User: A tryptophan sits on one helix of my target, a transposase helix-turn-helix domain-containing protein from Acanthoscelides obtectus. How does this 91-residue minibinder meet it?

Target: MINICRKSFGEFYHLYRDARKYPEKFYEYLRMSKESFDLLLSHLDPYLCGIGTNFRERISAEQRLVITLRFLATGESYRSLALHFRLGVATVSNIVNHTCMVIWDTMKSDYLPKPTQATLG

Starting binder: GKKKKGKDEDEEEEEELEQEFYMMMGRAIVKFLQMGGGEEEMEVFMKKEYEVEEAFEKHKDNREKALEIAEEELEKALEEIAELIKKKKKQ

Modelled complex:
């Protein structure tokens, strides 16, 4: 019986994990240092991971961020990314758009204090 | 469906421009990180992003022009951050 679990670690997953071992490959792959990526991921993780009751598809916050960074770093089409990630084109588009919006909302919330003049009258 | 005629094109265009704006905001944060921006510079950059959002919301009458202005302001902000990072020369 063929071990189906190997498909869960397909070519993309191997490329990313291999890239994490070597700073130069990581930067080449995502156009971002590993430290910057981990910082960004730490801000997004509470908002991207585990959303939804039937979320068993293994589209983790880490994977969503990688897809988004590949799109932004390479200009690769949604269709091409969909092929590489084995996802639908609409799914890739939604991931990129949603992740960018979460990045804006999360970083805004984490780094800007609430307006003090408006909050306490 | 075949209800798309006339005025519905204006609503679709406005939605596309808003999506483009929010993607632009997140994309600029990614570019900030890709140039090596750290936490100290992030606070400065995020204040600029907030100002850009406020300006975009005020110019709903001409969203295309507001989007162009936002792009220019974000690019200027990224250039300023790049200069700060060069001065550190920690790489």

Advisor: That is the target's W104, flanked by the binder's first two helices. The first also reaches the target's M32, L69 and L72, and the second its Y111 and L112. All structures and outcomes here are predictions, with no measured affinities behind them.

User: Could the replacements M23D and Q34T weaken the interaction?

Advisor: Yes, the predicted loss is large. In the parent sequence, the best design so far, M23 rests on the target's N97, while Q34 hydrogen-bonds to the backbone of its L30 and R31. The variant finds no reliable placement. Added charge or shorter reach could be responsible.

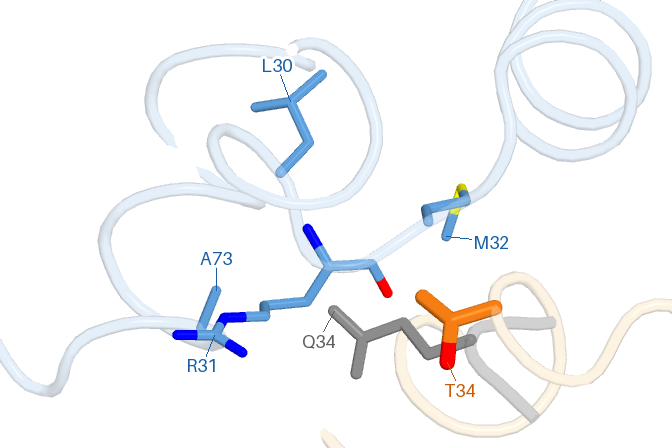
Q34T overlaid on the earlier pose near the target's L30, R31 and M32, with the old side chain gray, the new orange and target residues blue. Each close-up shows one of several predicted models, with close polar atoms joined by dashes; some don't hold up in repeat predictions, and the text doesn't count them.

User: How would you classify the effect of V30T on binding?

Advisor: As a predicted decrease. Threonine keeps valine's contacts with the target's L69 and L72, but its hydroxyl probably suits those greasy neighbors less than a methyl does.

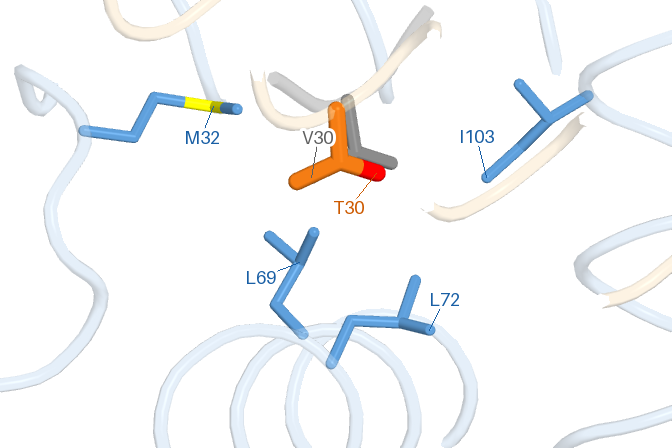
V30T beside the target's L69 and L72.

User: How does a design with Q34M and E43A compare with the parent sequence?

Advisor: It probably matches it. Methionine trades glutamine's hydrogen bonds for a backbone bond to the target's Y27 and packs against its R31 and A73. Position 43 makes no lasting contact either way.

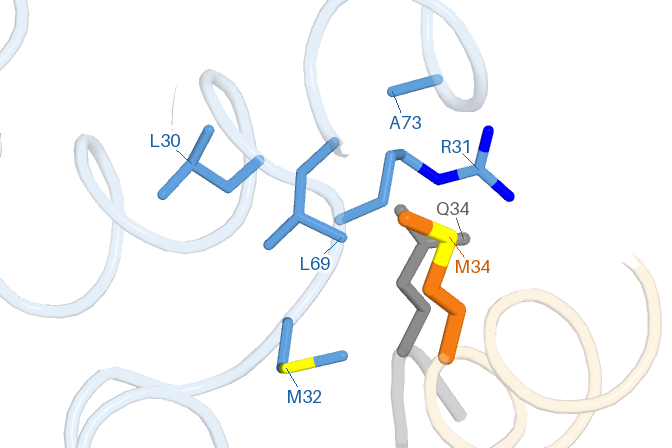
Q34M near the target's R31 and A73.

User: Do R27M and I29W enhance affinity?

Advisor: No, predicted affinity is diminished. Position 27 still touches the target's L72. Tryptophan at 29 keeps the target's W104 and M107 but exchanges I103 for Y111, and the binder's M46 loses M107. The bulky ring may crowd this patch, though neither replacement appears alone.

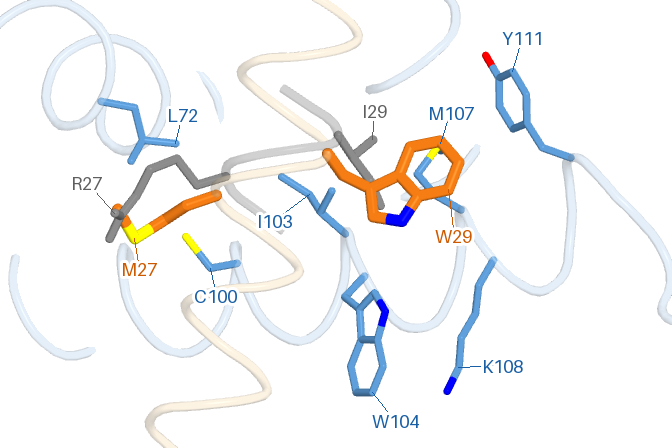
I29W and R27M with the target's L72, I103, W104, M107 and Y111.

User: Could E43Q weaken binding?

Advisor: Unlikely; it should stay similar. Glutamine reaches the target's Y111, which glutamate does not, to no apparent benefit.

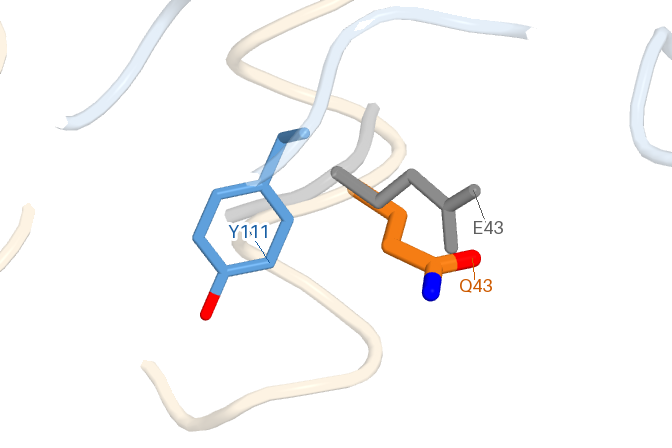
E43Q beside the target's Y111.

User: Classify the effect of R27E with M42D.

Advisor: Predicted binding is greatly decreased. Position 27 stays on the target's L72, but aspartate loses methionine's packing against its M107 and Y111, and the binder shifts. A short, charged group plausibly suits that hydrophobic surface poorly, although the charge reversal at 27 may contribute.

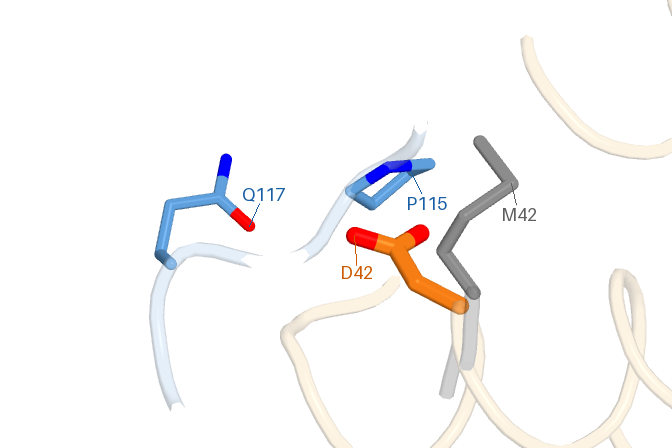
M42D, with the old binder overlaid on the new pose, near the target's P115 and Q117.

User: Evaluate G37P with E49D.

Advisor: This design probably falls far below the parent sequence. Position 49 leaves the target's W104 and forms a salt bridge with its K108. Loop position 37 has no stable contact before or after. Uncovering the tryptophan may be costly, or proline may strain the loop.

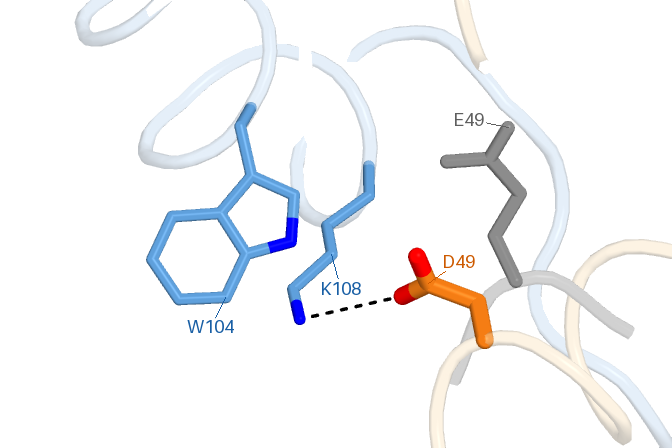
E49D with the target's W104 and K108.

User: Does Q34M alone enhance affinity?

Advisor: Yes, it is predicted to, and this design becomes the parent sequence. Methionine again gives up glutamine's hydrogen bonds for the backbone bond to the target's Y27, now packing on its R31, L69, L72 and A73. A flexible, nonpolar chain seems to suit this hydrophobic patch. Why the pairing with E43A shows no gain is unclear.

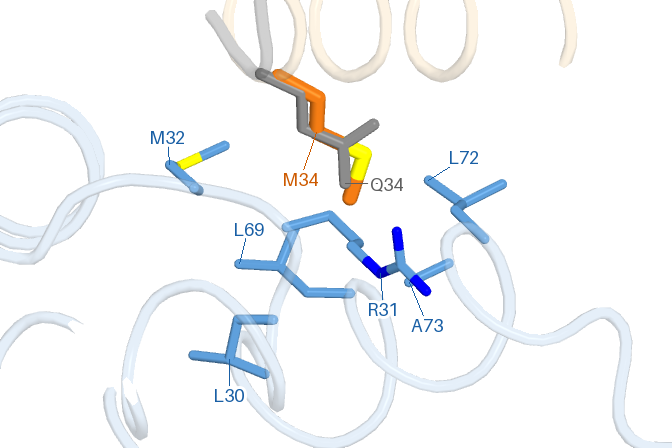
Q34M among the target's R31, L69, L72 and A73.

User: Could V30F weaken the interaction?

Advisor: Yes, it likely weakens it severely. Valine nestles among the target's L69, L72 and I103, whereas phenylalanine leaves the binder without a dependable position. Together with V30T, this suggests a pocket that needs something both compact and nonpolar.

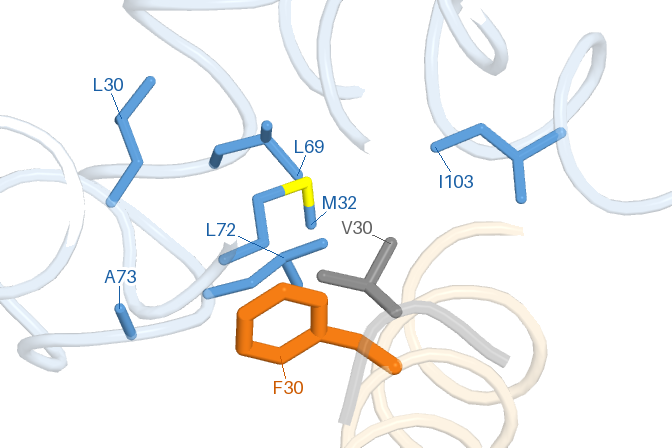
V30F with the target's L69, L72 and I103.

User: How would you classify G26A with K88S?

Advisor: Predicted binding is increased, and both replacements carry forward. Glycine only grazes the target's C100, I103 and W104, while alanine packs on C100 and I103. The binder's M23 also moves from the target's N97 and M101 to F71. Alanine may fill a gap and steady the helix. Position 88 stays off the interface, making G26A the likelier cause, though it is not isolated.

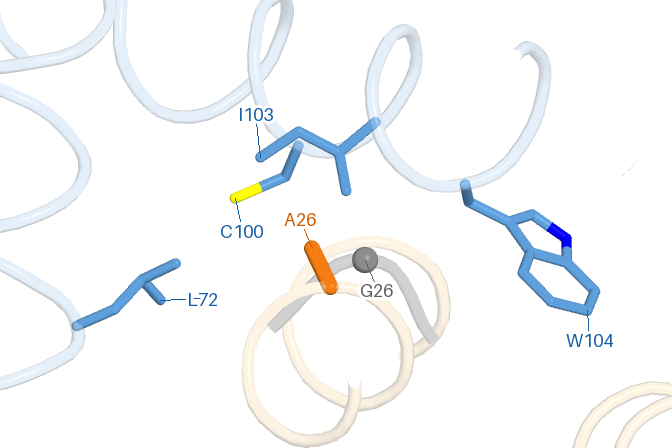
G26A facing the target's C100, I103 and W104.

User: How does Q19N compare with the parent sequence?

Advisor: It probably performs about equally. The shorter amide still touches the target's N97 but loses its hydrogen bond there, while the binder's E53 gains one to the target's W104. The N97 bond appears dispensable.

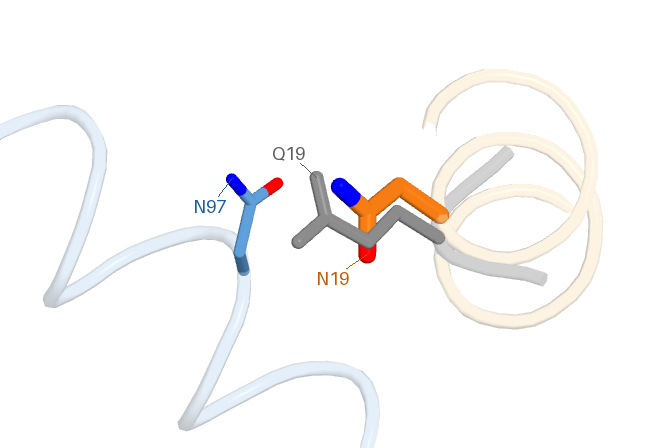
Q19N beside the target's N97.

User: Do Y22F and M46Q enhance affinity?

Advisor: No, computed affinity drops sharply. Phenylalanine keeps tyrosine's packing on the target's M101 and W104. Methionine at 46 spans the target's W104, M107, K108, Y111 and L112, but glutamine retains only Y111. That points to a polar amide in a hydrophobic cleft, without clearing Y22F.

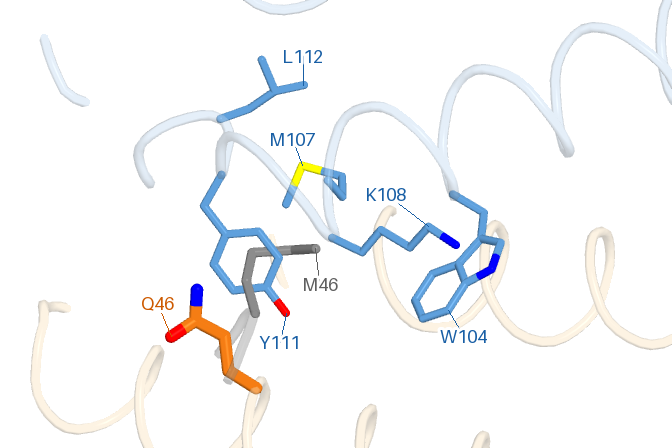
M46Q with the target's W104, M107, Y111 and L112.

User: Could M46L weaken binding?

Advisor: Unlikely; it should strengthen it, and this becomes the parent sequence. Leucine keeps methionine's contacts except the target's K108. The binder's Y50 now packs on the target's W104 and K108, and its E53 hydrogen-bonds to W104. Leucine may fill the cleft with less flexibility to lose, letting its neighbors settle.

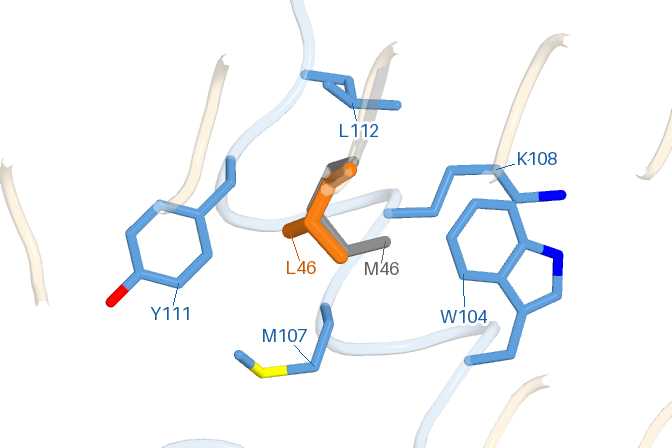
M46L with the target's W104, M107, Y111 and L112.

User: Classify K47R with Y50L.

Advisor: Predicted binding is essentially unchanged, so neither is kept. Arginine touches the target's L112 as lysine does. Leucine at 50 keeps the target's W104 and L112 but loses K108, suggesting that the aromatic ring is not essential.

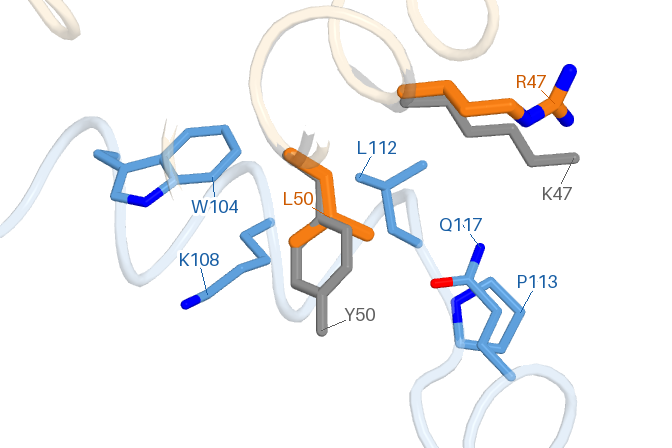
Y50L and K47R near the target's W104, K108 and L112.

User: Evaluate G1N.

Advisor: It probably ties with the parent sequence, which stays. Neither residue at the binder's tip holds a contact with the target.

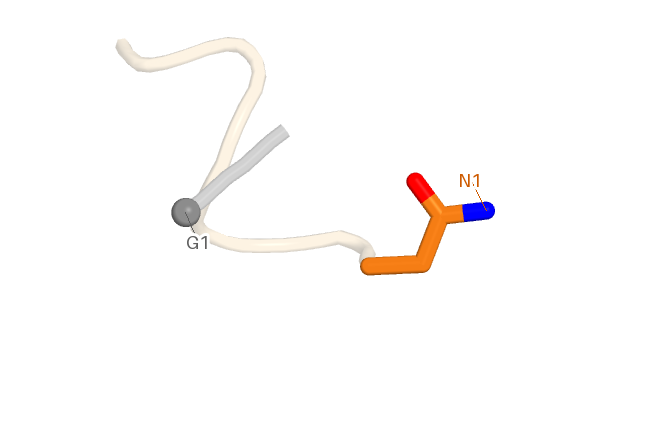
G1N, with the old binder overlaid on the new pose and no target residue close enough to draw.

User: Do E49L and Y50L enhance affinity?

Advisor: Yes, predicted affinity rises, and both are kept. Leucine at 49 packs on the target's W104 as glutamate does, but without bringing a charge to the ring. Position 50 keeps only the target's L112, while the binder's V30 gains the target's L72 and A73. Since Y50L is neutral alongside K47R, E49L may matter more, though it is never tried alone.

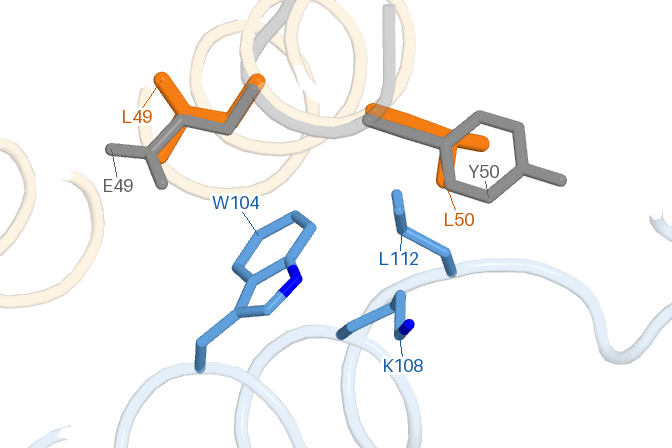
Y50L and E49L near the target's W104, K108 and L112.

User: Which design is best overall?

Advisor: That last one, carrying G26A, Q34M, M46L, E49L, Y50L and K88S. It is predicted to bind far better than the start, with a confidently modelled interface.

Final binder: GKKKKGKDEDEEEEEELEQEFYMMMARAIVKFLMMGGGEEEMEVFLKKLLEVEEAFEKHKDNREKALEIAEEELEKALEEIAELIKKSKKQ

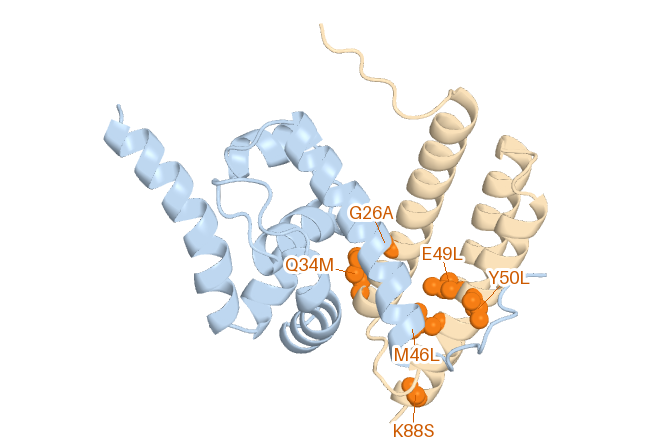
The final complex, with the target pale blue, the binder pale orange and side chains that differ from the start as orange spheres.

User: What does this target want from a binder?

Advisor: The predictions favor nonpolar side chains of well-matched size. On the binder's first helix, Y22, M25 and I29 lie against the target's W104, and a small alanine at 26 meets its C100 and I103. Compact valine at 30 and flexible methionine at 34 cover the patch around the target's L69, L72 and A73.

On the second helix, they favor methionine at 42 and leucine at 46 against the target's M107 and Y111, with leucines at 49 and 50 on its W104 and L112. The binder's E53 adds a hydrogen bond to the target's W104 and a salt bridge to its K108.

The clearest things to avoid are a hydroxyl or a large ring at 30. On weaker evidence from paired replacements, the predictions also disfavor tryptophan at 29, glutamine at 46, threonine at 34, proline at 37 and acidic replacements at 23, 27, 42 or 49.